A tryptophan on one of the target's helices marked the binding site, with a histidine in a nearby loop and several arginines and lysines around the pair. The target was a family IA HAD hydrolase from Synergistales, or possibly one domain of it, and the binder was a 64-residue minibinder. All structures and changes in binding described here were predicted by computation, and none was observed in an experiment.

Target sequence: MCIAKGVLFDFDMTLVDSSWGITRAMNALARAVGLPQVSRRRVLRTIGLPLERAWFELWGRVESEWANIYRERFVNVESKHLKPLPGAIAALEELMAAGLKLGVVTNRRFASKVVSLTGLDRYFVAVIGLERVNNPKPHPEALEEGLRCLGLASEEAAFVGDSEVDMETARRANIRGIGVTTGAFDAEALMKAGAWRVINDLSELPYILELDSCGHVLKQDRG

Starting binder: MKLKFNDEDEEVLEILFDIYDDDSVTDEEFEKIGKELAKKVEDPLNIFEYFEYKTGFDFTKLLR

In the starting model, L13 and F17 of the binder's first helix lay against that tryptophan, target W20, and F17 also reached the histidine, target H81. Acidic residues along the same helix (D7, E10, D18 and D21) formed salt bridges with target R41, R40, R24 and K80. The third helix brought Y50, Y53, K54 and T55 to target D17, W20 and the loop containing H81. Each mutant was made from, and compared with, the best design so far, called the current lead.

The mutation F17L was predicted to impair binding severely. In the binder's first helix, the phenylalanine had spanned target W20, R24 and H81, whereas the leucine mutant could not be placed reliably on the target. Leucine is also hydrophobic, so the result suggested a need for the breadth and flatness of an aromatic ring.

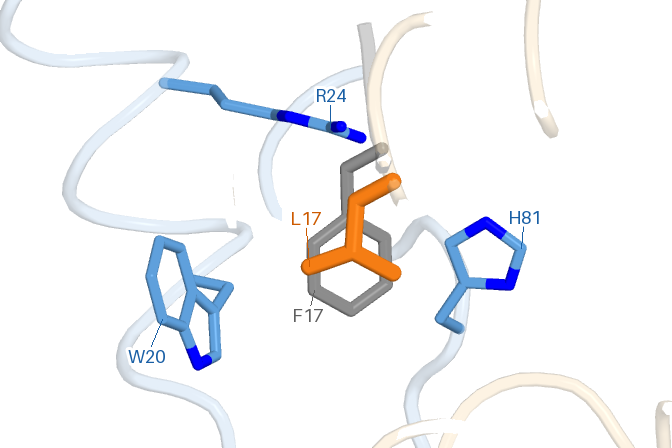
F17L beside target W20, R24 and H81, with the old side chain in gray, the new one in orange and target residues in blue. Dashes in these pictures mark polar contacts in a single prediction; the description keeps to bonds found in a majority of the models.

With K35E, the binder was predicted to bind better, and this mutant became the current lead. Position 35, in the second helix, made no lasting contact with the target as either residue. Elsewhere, binder E14 replaced E10 against target W20, and D21 settled against target R24. A more negative binder may have suited this basic site, although no direct contact explained the gain.

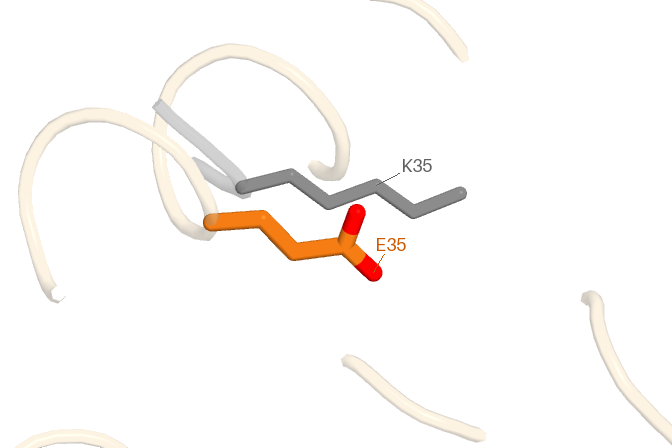
K35E, with no target residue near enough to be drawn.

Combining F17E with Y53K was expected to reduce affinity greatly. Besides the contacts of F17, the binder gave up those of Y53, which had rested on target D17, K83 and P86 and hydrogen-bonded to the backbone of P84. Neither charged replacement held on to the target, and the binder adopted a different pose. The cost could not be divided between the two lost rings.

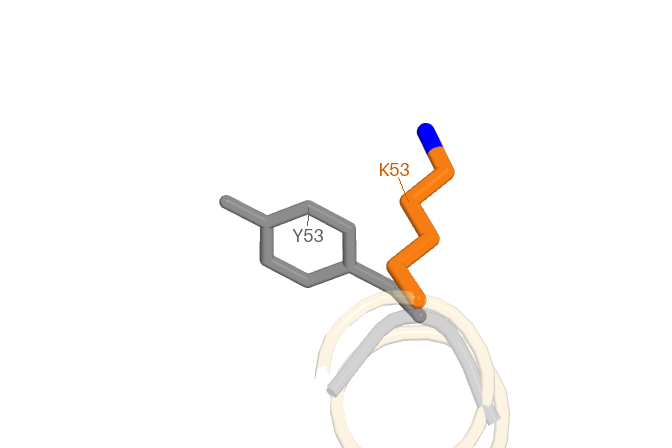
Y53K, with the old binder laid onto the new pose and no target residue close enough to show.

A mutant carrying E10Q, E14P and D18E was predicted to bind far worse. In the binder's first helix, E10 and D18 had formed salt bridges with target R40 and R24, and E14 had touched target W20. The mutant had no dependable bound structure. Proline may have distorted the helix, but the neutralized charge and the lengthened acid could also have contributed.

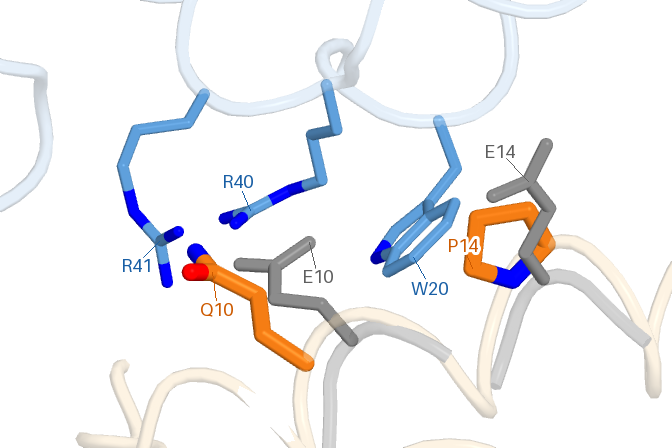
E10Q and E14P near target W20, R40 and R41, with the mutant laid onto the earlier design's pose.

F5Y, E10L and Y50F together were predicted to impair binding markedly, and the binder's placement was uncertain. The backbone of F5, in the N-terminal loop, had hydrogen-bonded to target R41, and E10 had paired with target R40. Y50 had leaned on target W20 and hydrogen-bonded to both it and D17. Leucine cannot form a salt bridge and phenylalanine lacks the hydroxyl, so lost polar contacts offered a plausible explanation, though no mutation was isolated.

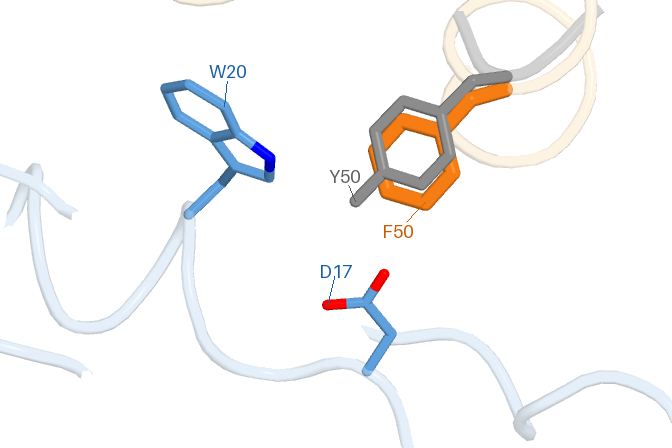
Y50F near target D17 and W20, with the mutant superimposed on the earlier design's pose.

The pair K54M and F59L was expected to enhance affinity and was carried forward into the current lead. Binder K54 had formed a salt bridge with target D17 and hydrogen bonds to the backbone of D17 and H81. Methionine gave these up, but kept the packing against both residues and extended it to target K83. A flexible, uncharged chain may have been easier to bury beside that lysine. Position 59, in the fourth helix, stayed clear of the target but could have contributed through the binder's fold.

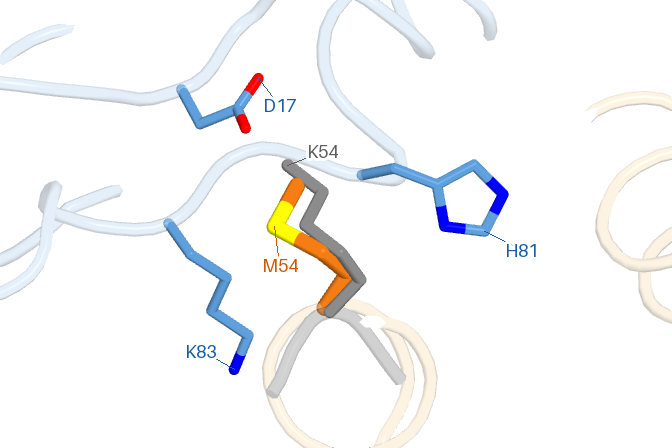
K54M among target D17, H81 and K83.

For D21Q with M54H, the prediction was much worse binding. Binder D21 had bridged target R24 and K80 and hydrogen-bonded to H81, while glutamine retained only R24, through packing and a hydrogen bond. Histidine at position 54 touched target D17 but no longer H81 or K83. Both mutations thus withdrew from the target's H81 loop, and either may have been costly.

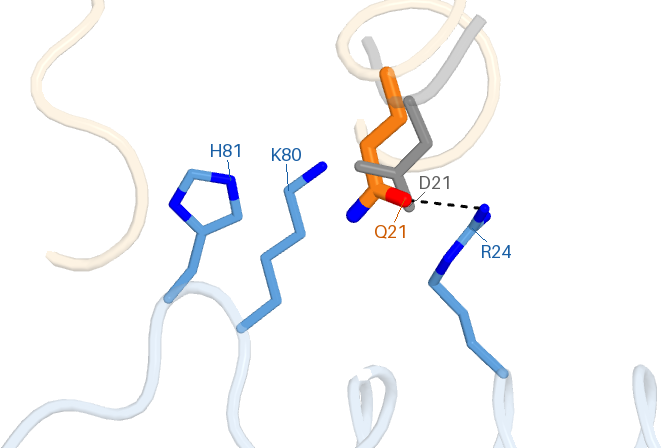
D21Q with target R24, K80 and H81.

M54P alone was expected to reduce affinity sharply. Proline kept the contact with target H81 but lost D17 and K83, and binder L3 left target P86, although T55 came against H81. The short ring probably lacked methionine's reach, and its missing backbone NH may have disturbed the third helix.

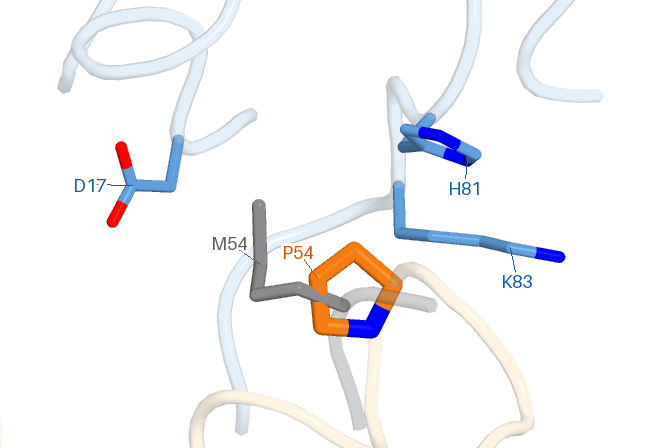
M54P with target D17, H81 and K83.

When L3S was paired with D21Q, the mutant was predicted to bind far worse. Serine lost the hydrophobic contact that L3, in the binder's N-terminal loop, had made with target P86. Q21 still lay against target R24 and K80 and hydrogen-bonded to H81, but formed no salt bridges, and binder F17 slipped off H81. Both Q21 mutants therefore pointed to the value of the negative charge, although each carried a second mutation.

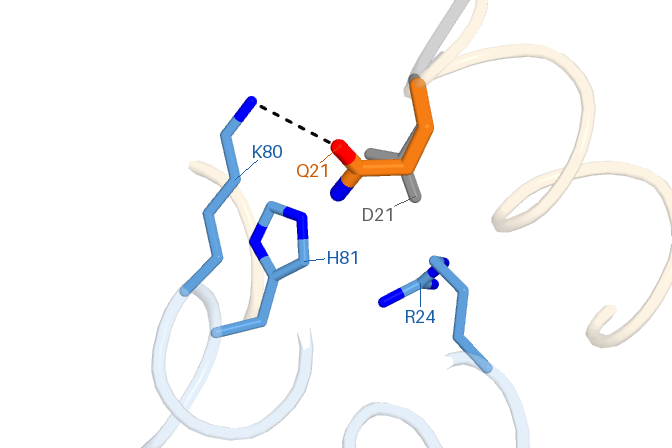
D21Q alongside target R24, K80 and H81.

D9E, N46K and F57Y left predicted binding essentially unchanged, and they were not retained. These positions, in the binder's first helix, third helix and a loop, did not engage the target before or after mutation. Small shifts elsewhere, such as binder F5 replacing E10 in packing against target R40, apparently balanced out.

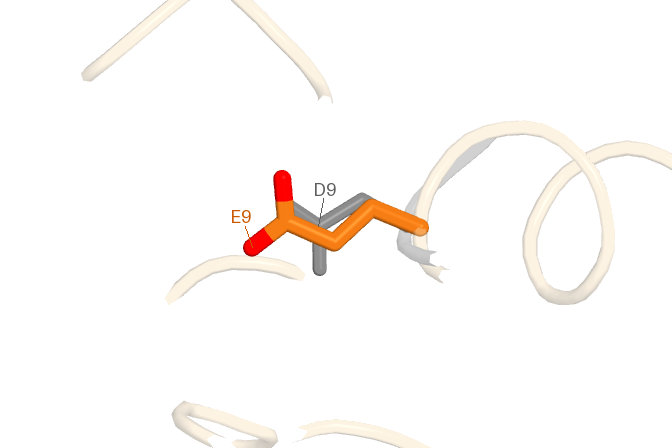
D9E, with no target residue within drawing range.

The combination of N6Q, E14L and F17A was predicted to impair binding heavily. Binder N6 had only grazed target R41, and glutamine lost that touch. L14 spread across target W20, T23 and R24, but A17 reached only R24, abandoning W20 and H81. The backbone hydrogen bond from binder F5 to target R41 also disappeared. As with F17L, removal of the ring was a likely cause, and the added hydrophobic contact nearby did not rescue the mutant.

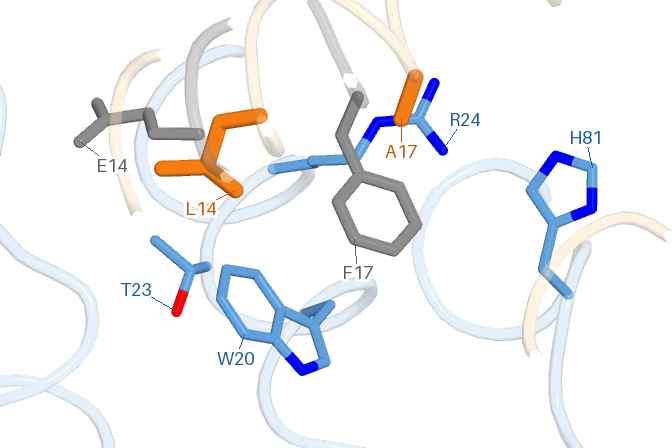
E14L and F17A with target W20, T23, R24 and H81.

Together, S24K, E36L and E52K were predicted to improve binding, and all three entered the current lead. None of these binder positions, in a loop and the second and third helices, contacted the target consistently. Elsewhere, binder F5 packed against target R40, E14 hydrogen-bonded to that arginine's backbone, and T55 met target H81. The effect was presumably indirect and could not be assigned to one mutation. Because the binder became more positive, net charge alone could not explain both this result and that of K35E.

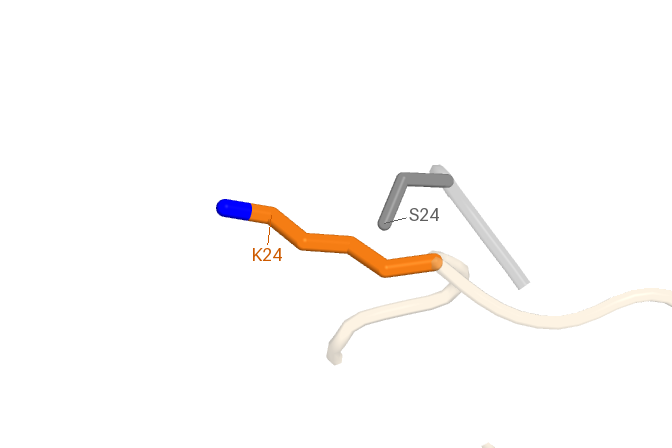
S24K, with no target residue close enough to appear.

F17K was expected to reduce affinity substantially. Lysine still lay along target W20 but did not reach H81, and the neighbors loosened too: binder Y20 left H81, and D21 lost its hydrogen bond to H81 and its packing against target K80. The phenylalanine therefore seemed to seat this whole stretch of helix, which a narrow, charged chain could not do.

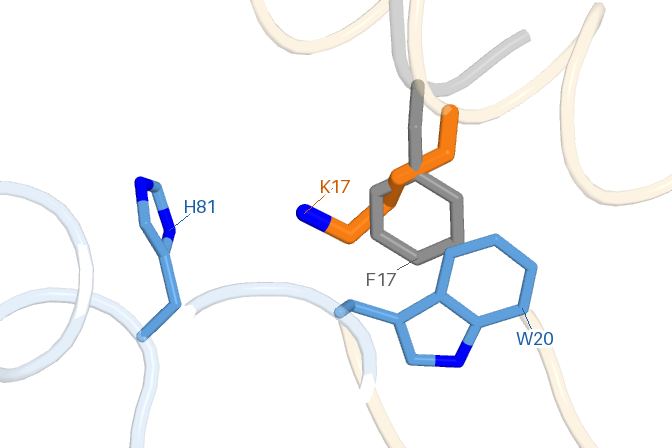
F17K against target W20 and H81.

The binder was predicted to bind worse with L13I, though the loss was moderate. Both side chains touched target W20, but binder E14 lost its hydrogen bond to the backbone of target R40, while E10 packed against that arginine. Isoleucine branches closer to the backbone and favors helices less than leucine, so it may have altered how the first helix sat on the tryptophan.

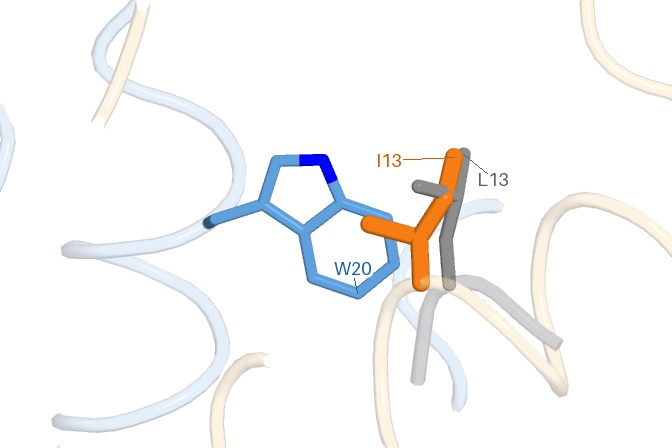
L13I next to target W20.

A large drop in affinity was expected for F17I with T55K. Binder F17 had contacted target W20 and H81, and T55 had rested on H81, but no trustworthy pose emerged for the mutant. The outcome matched the other aliphatic replacements of F17, although a lysine near target K80 may have added repulsion.

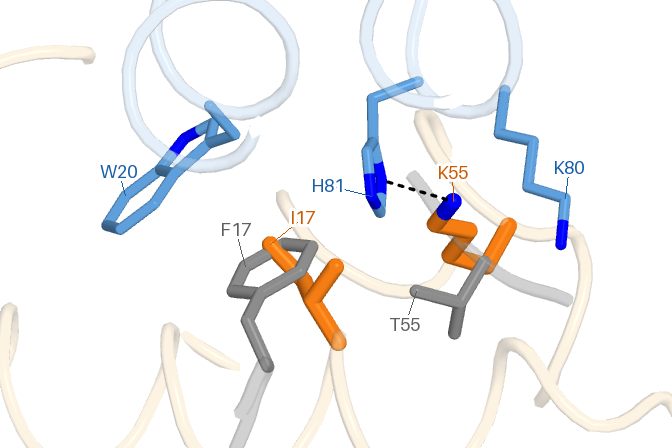
F17I and T55K near target W20, K80 and H81.

Introducing L13W and E14Y was predicted to make the binder bind much worse. Both new rings touched target W20, and Y14 also reached T23. However, the hydrogen bond from position 14 to target R40 vanished, binder F5 lost both R40 and R41, and Y20 left target H81. The extra bulk may have pushed the first helix away from its other partners.

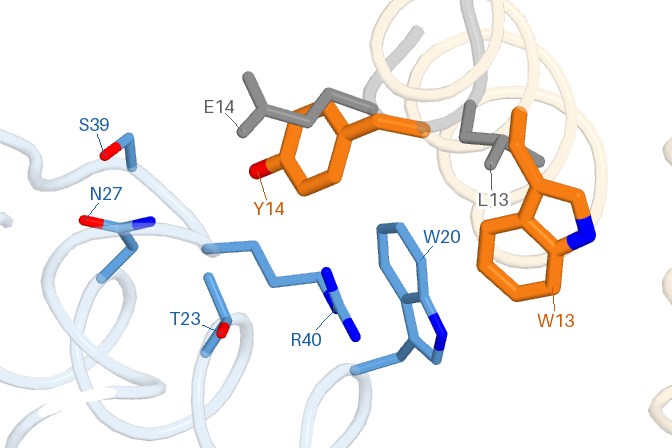
L13W and E14Y with target W20, T23, N27, S39 and R40.

K4N with D21Y was predicted to impair binding strongly. Asparagine lost the hydrogen bond that binder K4 had made to the backbone of target T181. Tyrosine at position 21 kept only packing against target H81, without the salt bridges to R24 and K80, and binder Y20 and M54 both left H81. This agreed with a preference for an acid at position 21, although K4N may have shared the cost.

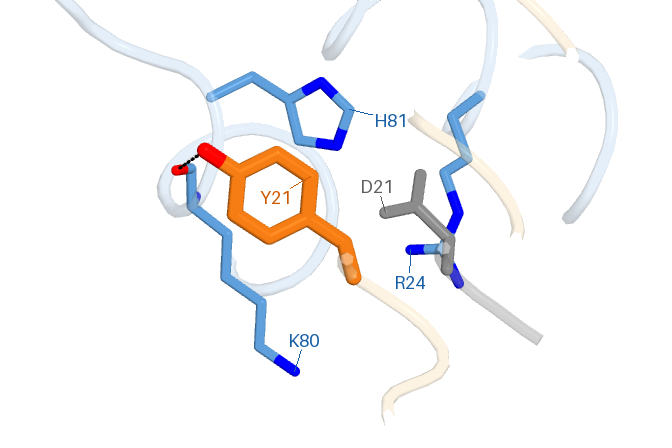
D21Y beside target R24, K80 and H81.

T55D was expected to reduce affinity by a wide margin. The aspartate, in the binder's third helix, stayed against target H81 and even gained a hydrogen bond to it. Elsewhere, binder F5 and E14 lost target R40, and D21 no longer packed against target R24. The local contacts did not explain the loss, though partly burying a charge may have cost more than the new bond returned.

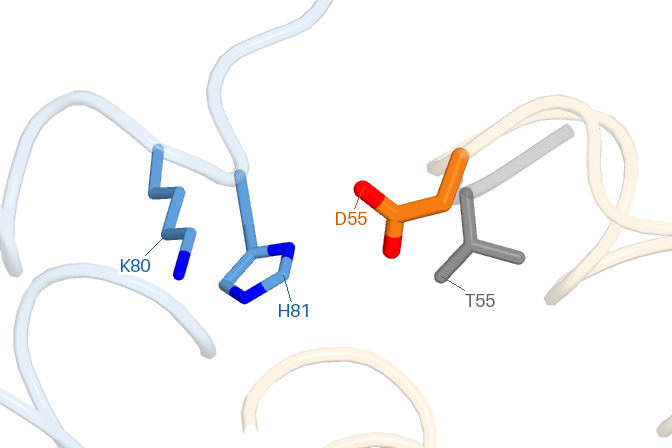
T55D with target K80 and H81.

The best design overall carried S24K, K35E, E36L, E52K, K54M and F59L. It was predicted to bind far better than the starting binder, with a confidently modelled interface, even though M54 was the only new residue in direct contact with the target.

Final binder: MKLKFNDEDEEVLEILFDIYDDDKVTDEEFEKIGELLAKKVEDPLNIFEYFKYMTGFDLTKLLR

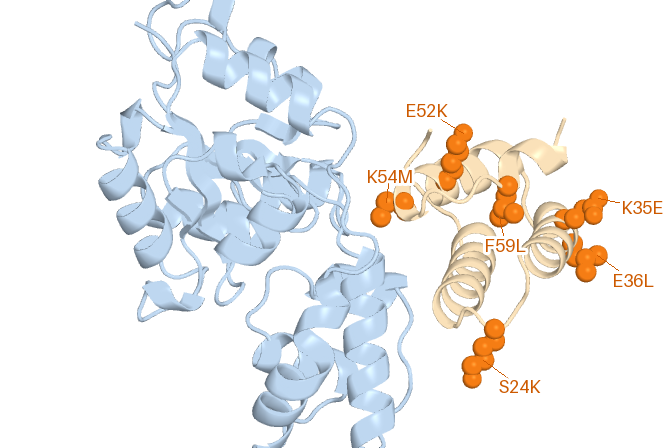
The final complex, with the target in pale blue, the binder in pale orange and the side chains that differ from the start as orange spheres.

Taken together, the predictions favored a binder that covered target W20 and H81 with well-fitted side chains and met the surrounding basic residues with acids. The clearest preference was for phenylalanine at binder position 17, spanning both rings, since every aliphatic or charged replacement was predicted to bind far worse. Leucine suited position 13 better than isoleucine. At the H81 loop, the predictions favored a long, uncharged methionine at position 54 and a small, neutral threonine at 55.

Evidence from combined mutations, and therefore less certain, supported aspartate at position 21 between target R24 and K80, glutamate at 10 opposite target R40, and tyrosines at 50 and 53, which supplied both packing and hydrogen bonds. Binder D7 paired with target R41 but was never varied. The predictions disfavored proline in the contacting helices, added bulk at positions 13 and 14, charge at 17 or 55, and removal of the acids facing the target's basic residues. Positions away from the interface remained worth varying, as each predicted improvement included at least one of them.